Mutating a nanobody against a phage protein

The target was a phage protein, or possibly one domain of it: MKRHRQWHNDIKYTPRSYDNLLPYDISELLIAHRCKIKMSDDVLADKIGIYTWQLKALLERRILPNESVCKTIVNYLREVE

The starting binder was a nanobody: QVQLVESGGGLVQAGGSLRLSCAASGFTLSTYAMAWFRRAPGKEREFVAAIIWSDGSTFYTDSVKGRFTISRDHAKNTVSLQMNSLRPEDTAVYYCAALENSGTRSQSDIYWGQGTRVTVSA

Predicted complex (target, then binder):
């Protein structure tokens, strides 16, 4: 049965999946991405341009990224798709 | 005007203790972290400890864990660094910093204090 996959495909035709995301949504995308990769927190923090302790705080859901860091996270995620 | 004023630096013997303070003015700190960085002679500035102002979460570099404690005082808008079991390798200028919890590590995004010197003699 492929009815749910067809609905997901229809949603995926939206050209701006990262546009209009709130900082919370962007954090959750980064957390999900972190679960899939083997990269260390030090390397990931460097790619995003924040300190490692800030990344750890984000991954623990203690803080939210500001506008500048949200932009950097989105650019990173688009690049590794 | 945003200002960070450090105090409490000085000369102390190895094994001793010292308490640094940093008073913040001109901030609404609810979305900020307060942090301590240090710079030893001939080295780059390095992270020491941070505290998330809103929830009190703390983070430390490995070399100071168990020896240093960062704390905050809401009423005085201050952050403190209690440094115990000091070693000669802790000798540095210690800087207070204020940064948005997840702002970039660009120097233009960080407010810095003037620094306070800590010298740990053998």
């Amino acid at each position: 049965m492929k009815r749910h996959r067809q609905w997901h495909n229809d949603i995926k035709y939206t050209p701006r999946s990262y546009d209009n995301l709130l900082p919370y949504d962007i954090s959750e995308l980064l957390i999900a991405h972190r679960c899939k990769i083997k990269m260390s927190d030090d390397v990931l923090a460097d790619k995003i341009g924040i300190y490692t302790w800030q990344l750890k705080a984000l991954l623990e859901r203690r803080i939210l990224p500001n506008e500048s860091v949200c932009k950097t996270i989105v650019n990173y995620l688009r690049e590794v798709e | 005007q945003v200002q960070l004023v450090e105090s409490g630096g000085g000369l102390v013997q190895a094994g001793g203790s010292l308490r640094l303070s940093c008073a913040a003015s001109g901030f609404t700190l609810s979305t900020y972290a307060m942090a301590w960085f240090r710079r030893a002679p001939g080295k780059e500035r390095e992270f020491v400890a941070a505290i998330i102002w809103s929830d009190g979460s703390t983070f430390y570099t490995d070399s100071v864990k168990g020896r240093f404690t960062i704390s905050r005082d809401h009423a005085k808008n201050t952050v403190s660094l209690q440094m115990n079991s000091l070693r000669p390798e802790d000798t540095a200028v210690y800087y207070c910093a204020a940064l948005e919890n997840s702002g970039t590590r660009s120097q233009s995004d960080i407010y810095w204090g003037q620094g306070t010197r800590v010298t740990v003699s053998a």

The target site combined helical residues, including Trp53, Gln54 and Ala57, with loop residues such as Tyr51, Arg62, Ile63 and Asn66. The binder's Ala33, Phe47, Ala50, Phe59 and Leu99 surrounded target Trp53. Numbering runs sequentially along each chain, not by an antibody scheme. All structures and binding changes here were computed, not measured.

Round 1 made S57E in CDR2, where the serine hydrogen-bonded to target Arg62. Predicted affinity was lower, and the start remained the working design. Glutamate might seem a natural partner for arginine, but no reliable pose emerged to explain the loss.

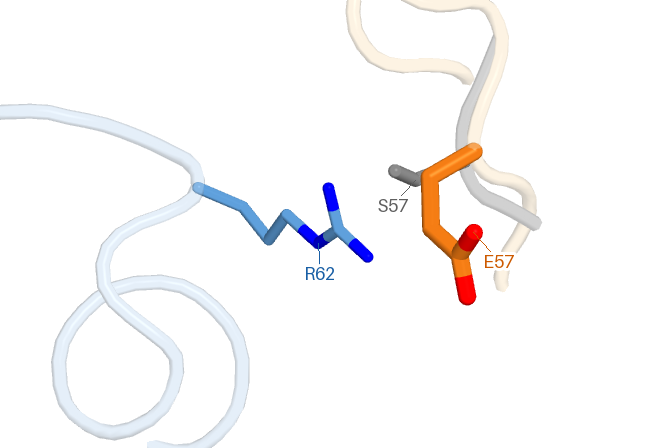
S57E beside target Arg62, with the old side chain gray, the new one orange and the target blue. Dashes in these pictures mark polar contacts in a single prediction; the text counts only contacts that most of the models share.

Round 2 tried A33I in CDR1, replacing an alanine that lay against target Trp53. The mutation was predicted to destabilize the complex. The binder's placement became uncertain, perhaps because a branched side chain crowded the indole ring.

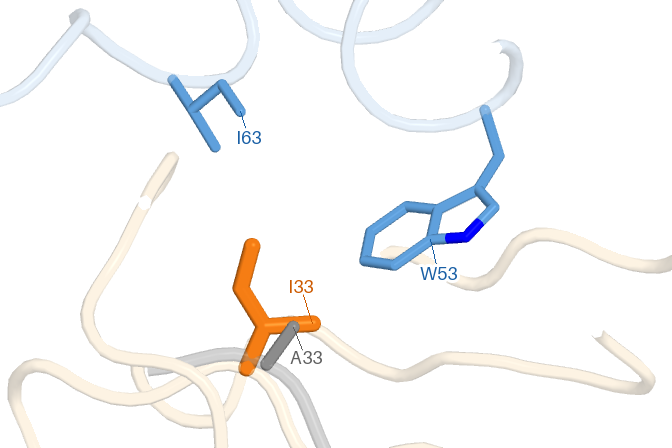
A33I with target Trp53 and Ile63.

Round 3, A33G, removed the same alanine's methyl group from beside target Trp53. Predicted affinity fell, with no dependable pose. Taken with isoleucine, this suggested a space just the size of a methyl group.

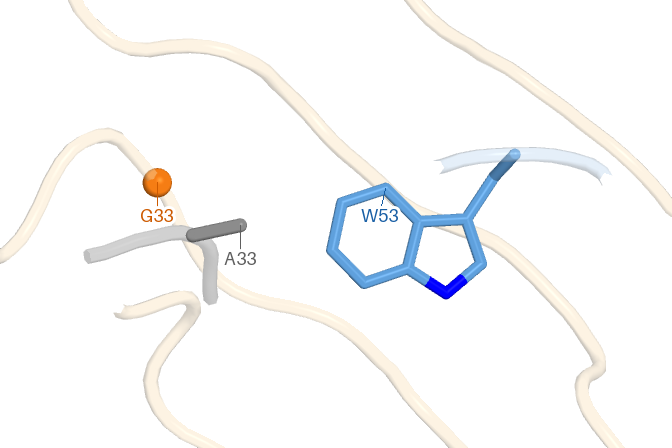
A33G with target Trp53.

Round 4 made I110L in CDR3, where isoleucine rested on target Tyr51. Predicted affinity hardly moved, and isoleucine stayed. Leucine only grazed the ring, so close packing here seemed to matter little.

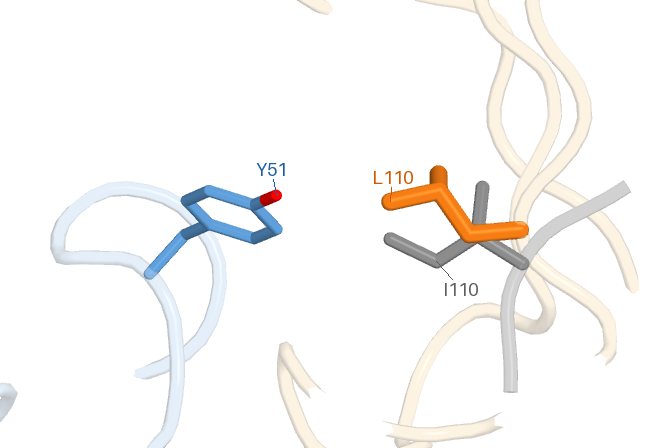
I110L with target Tyr51.

In round 5, E100D shortened a CDR3 glutamate that hydrogen-bonded to target Asn66. The complex was predicted to be less stable. The shorter side chain may have held its charge in an awkward place, though the structure was too uncertain to tell.

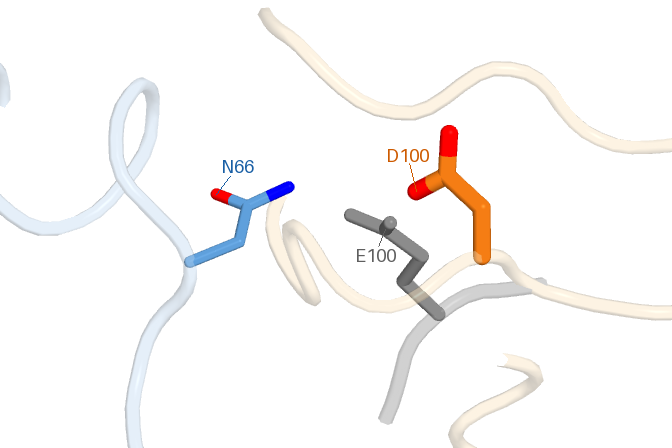
E100D laid onto the earlier design's pose, with target Asn66.

Round 6 introduced A50Q at a framework alanine touching target Trp53. Predicted affinity was far lower. The binder could not be placed with confidence, and a long polar side chain probably fitted poorly against the ring.

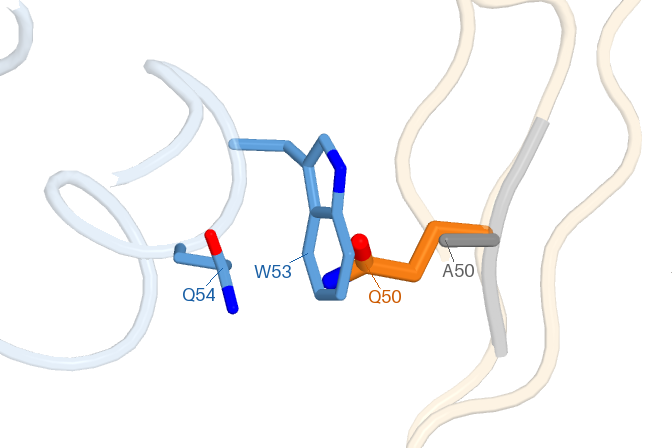
A50Q laid onto the earlier design's pose, with target Trp53 and Gln54.

Round 7, E100N, returned to the glutamate bonded to target Asn66. Predicted affinity was about the same, and the mutation was not kept. Asparagine only brushed target Gln54 and Asn66, while binder Leu99 gained contact with target Tyr51. The glutamate's charge and hydrogen bond therefore appeared replaceable.

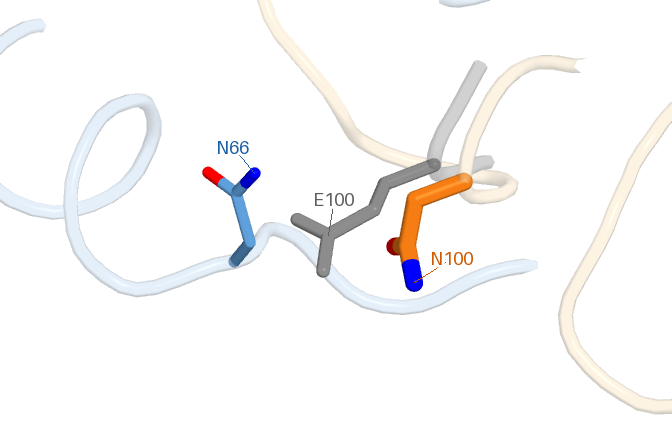
E100N with target Asn66.

Round 8 tested L99F in CDR3, where leucine leaned on target Trp53. It was predicted to stabilize the complex and entered the working design. Phenylalanine reached target Tyr51 and Gln54 as well as Trp53, although binder Ser102 lost contact with target Pro65. The broader ring likely covered this aromatic patch more fully.

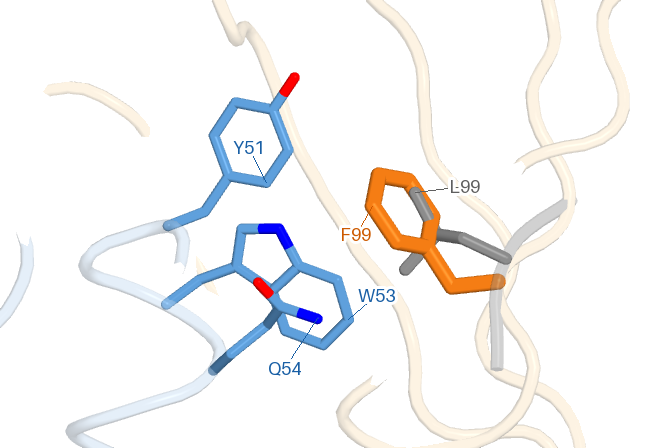
L99F with target Tyr51, Trp53 and Gln54.

Round 9 made G103N at a CDR3 glycine whose backbone hydrogen-bonded to target Gln54. With predicted affinity essentially unchanged, glycine stayed. Asparagine kept that bond and added one to target Asn66, whose backbone also bonded to binder Ser102. Such bonds may barely repay the cost of displacing water.

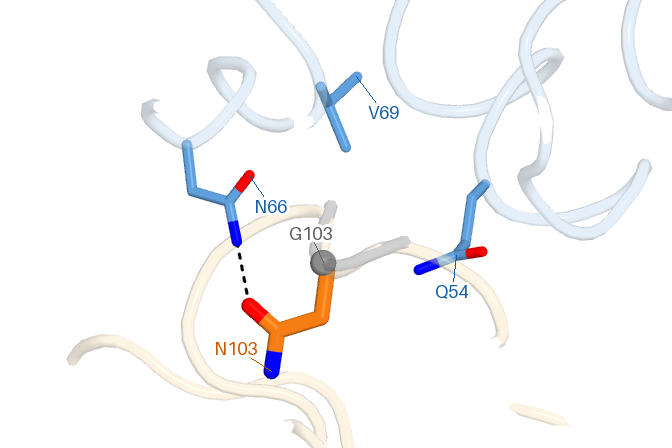
G103N with target Gln54, Asn66 and Val69.

In round 10, T104I replaced a CDR3 threonine lying against target Ser68 and Val69. Predicted affinity dropped. Isoleucine touched the same residues and nearby hydrogen bonds appeared, but binder Phe99 lost its packing against target Gln54. A shift of the loop may have cost more than it gained.

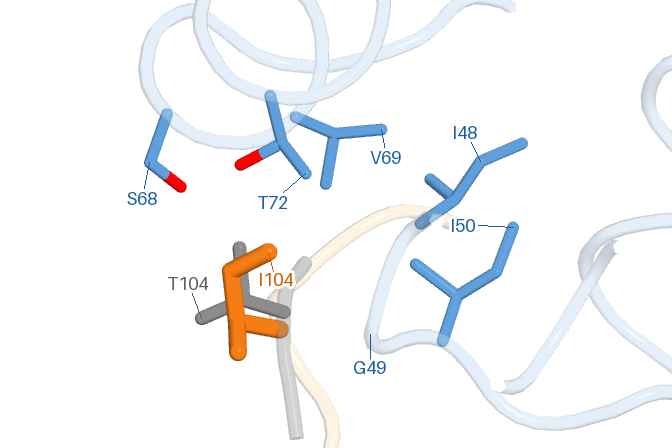
T104I with target residues including Ile50, Ser68 and Val69.

Round 11 combined D55Q/S102E. In CDR2, Asp55 formed a salt bridge with target Arg62, and in CDR3, Ser102 contacted target Ile63. The pair was predicted to destabilize the complex. Gln55 bonded to the backbone of target Arg62, and the backbone of Glu102 to target Asn66. Losing the salt bridge was a plausible cause, but neither mutation was tested alone.

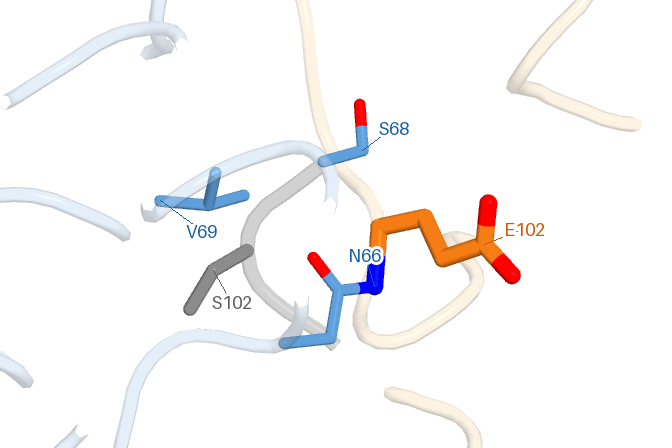
S102E with target Asn66, Ser68 and Val69, the old binder laid onto the new pose.

Round 12, F59M/S102Y, changed a CDR2 phenylalanine spanning target Trp53, Lys56 and Ala57, along with the serine beside target Ile63. Predicted affinity fell sharply, and no trustworthy pose remained. Loss of the flat ring at 59, added bulk at 102, or both could have been responsible.

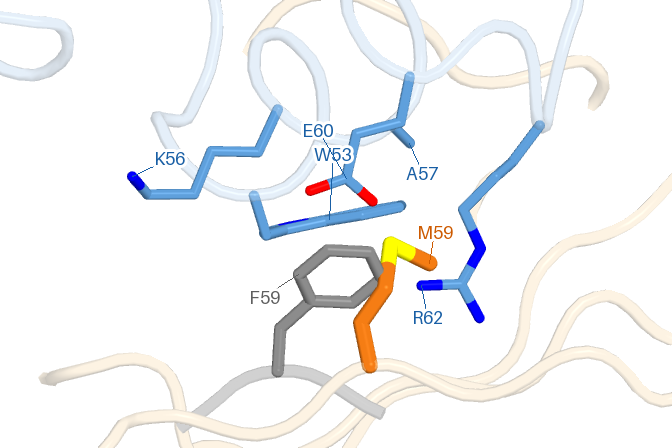
F59M with target residues including Trp53, Lys56 and Ala57.

Round 13 tried D55E/F59L, lengthening the acid paired with target Arg62 and replacing the ring on target Trp53, Lys56 and Ala57. These mutations were predicted to destabilize the complex greatly. New contacts could not be assigned, but preserving charge and hydrophobicity was apparently not enough, which suggested that shape mattered at one or both positions.

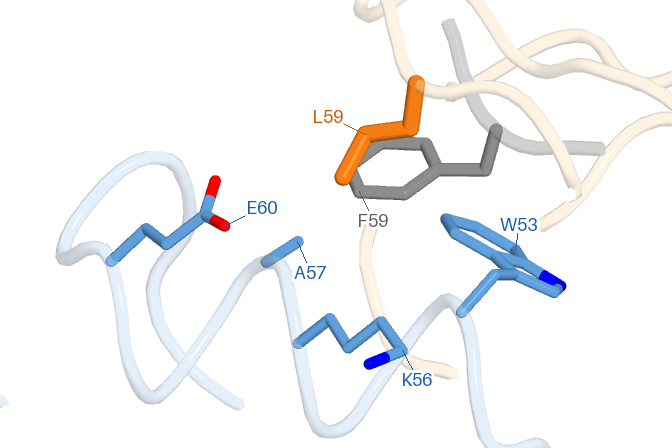
F59L with target Trp53, Lys56, Ala57 and Glu60.

Round 14 made N101I at a CDR3 asparagine in only light contact with target Leu64 and Asn66. Predicted affinity was much lower, and the pose was unreliable. Those faint contacts did not explain so large a loss; asparagine may have supported a loop shape that branched isoleucine could not adopt.

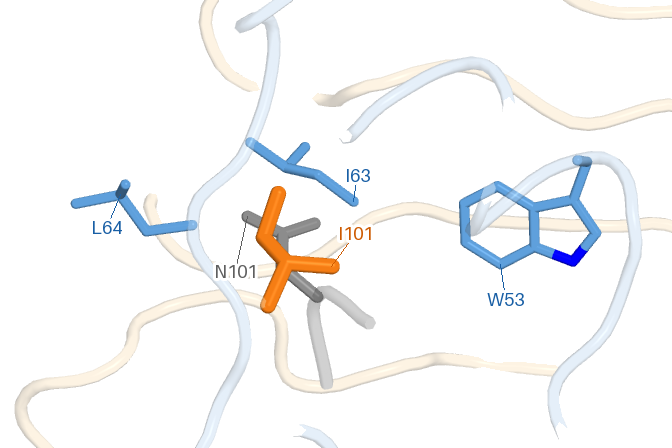
N101I with target Trp53, Ile63 and Leu64.

Round 15, S57K, revisited the serine hydrogen-bonded to target Arg62. Predicted affinity was higher, and the mutation joined L99F in the working design. Lysine lay against Arg62 despite their like charges, so packing by its long hydrocarbon stem may have outweighed the repulsion. Nearby target Glu60 might also have favored lysine over glutamate, although no direct contact supported this.

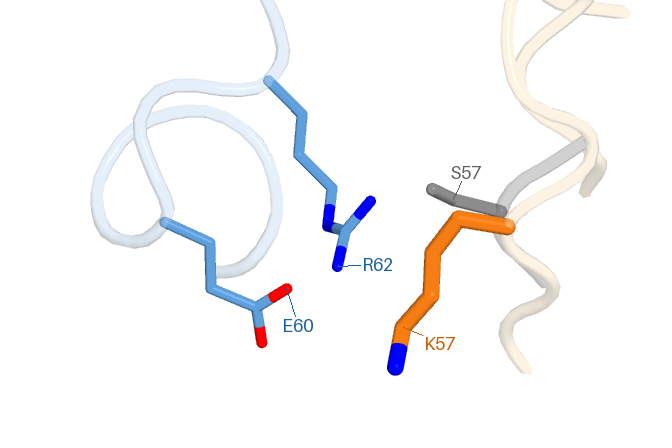
S57K with target Glu60 and Arg62.

In round 16, A50F/F59Y enlarged two binder residues touching target Trp53, the second of which also met target Lys56 and Ala57. The complex was predicted to be far less stable, with no clear binding geometry. Crowding at 50 would agree with A50Q, but the new hydroxyl at 59 could also have contributed.

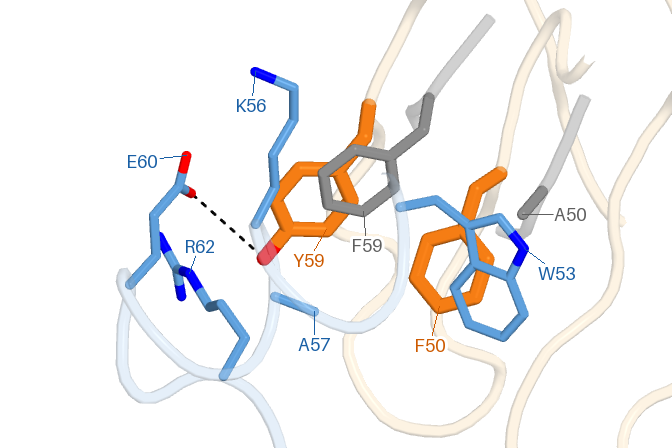
A50F/F59Y with target residues including Trp53, Lys56 and Ala57.

Round 17 paired A33L/I52W. The alanine sat against target Trp53, and the CDR2 isoleucine skimmed target Trp53, Ala57 and Ile63. Predicted affinity dropped steeply, leaving the pose in doubt. Added bulk around Trp53 was the likely cause, though the two effects could not be separated.

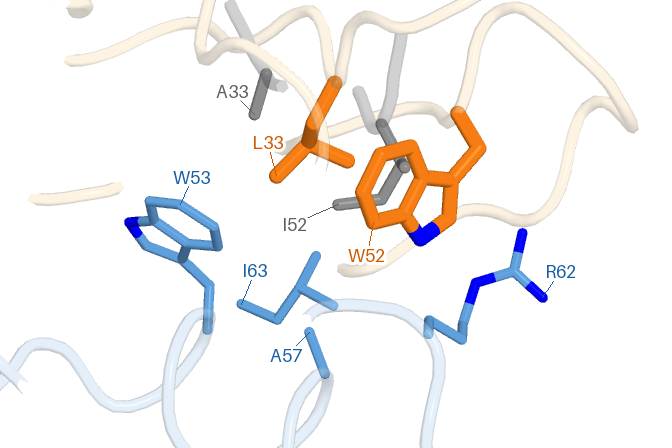
A33L/I52W with target Trp53, Ala57, Arg62 and Ile63.

Round 18 made E100L/T104S in CDR3. By then the glutamate bonded to target Asn66 through its own backbone, and the threonine just reached target Glu67. The pair was predicted to stabilize the complex and was kept. Leucine preserved the backbone bond, while serine made no consistent target contact. No new contact explained the gain, and neither mutation could be credited alone.

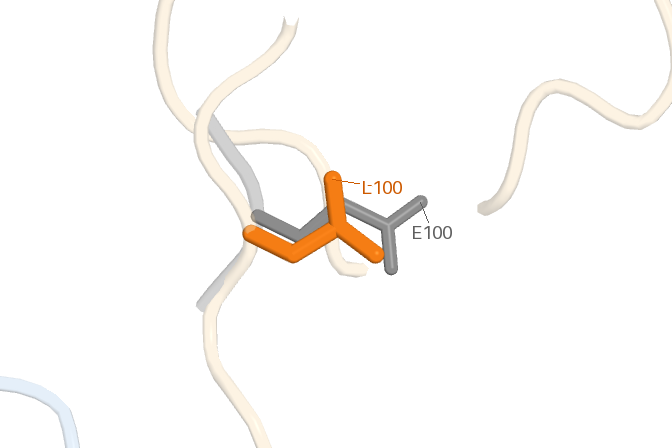
E100L, with no target residue close enough to be drawn.

The best design carried S57K/L99F/E100L/T104S, with a confidently modelled interface and far higher predicted affinity than the start: QVQLVESGGGLVQAGGSLRLSCAASGFTLSTYAMAWFRRAPGKEREFVAAIIWSDGKTFYTDSVKGRFTISRDHAKNTVSLQMNSLRPEDTAVYYCAAFLNSGSRSQSDIYWGQGTRVTVSA

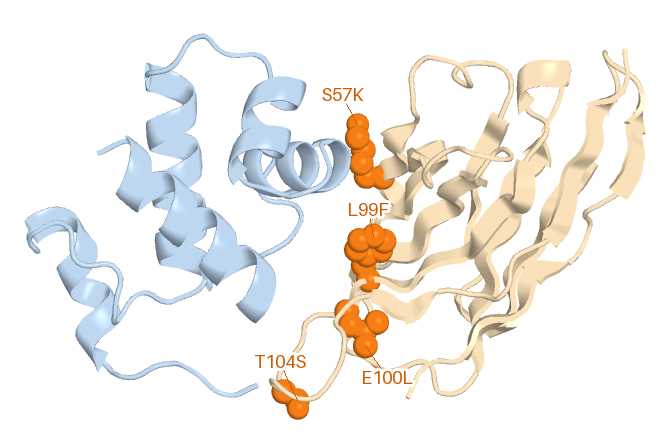
The whole final complex, target pale blue and binder pale orange, with the mutated side chains as orange spheres.

The predictions favored a binder fitted closely around target Trp53, with small alanines at binder positions 33 and 50 and phenylalanines at 59 and 99. The ring at 99 also reached target Tyr51 and Gln54, while the case for Phe59 rested on paired mutations only. Binder Tyr32, Phe37 and Phe47 completed the final aromatic contacts but were never varied.

Beside target Arg62, the favored arrangement was a salt bridge from binder Asp55 and packing from Lys57. Near target Asn66, binder position 100 needed no charge and bonded through its backbone, and binder Asp109 supplied another hydrogen bond. The predictions argued against bulk at binder positions 33 and 50, glycine at 33, glutamate at 57, aspartate at 100 and isoleucine at 101 or 104, and extra hydrogen bonds from CDR3 were no guarantee of higher predicted affinity.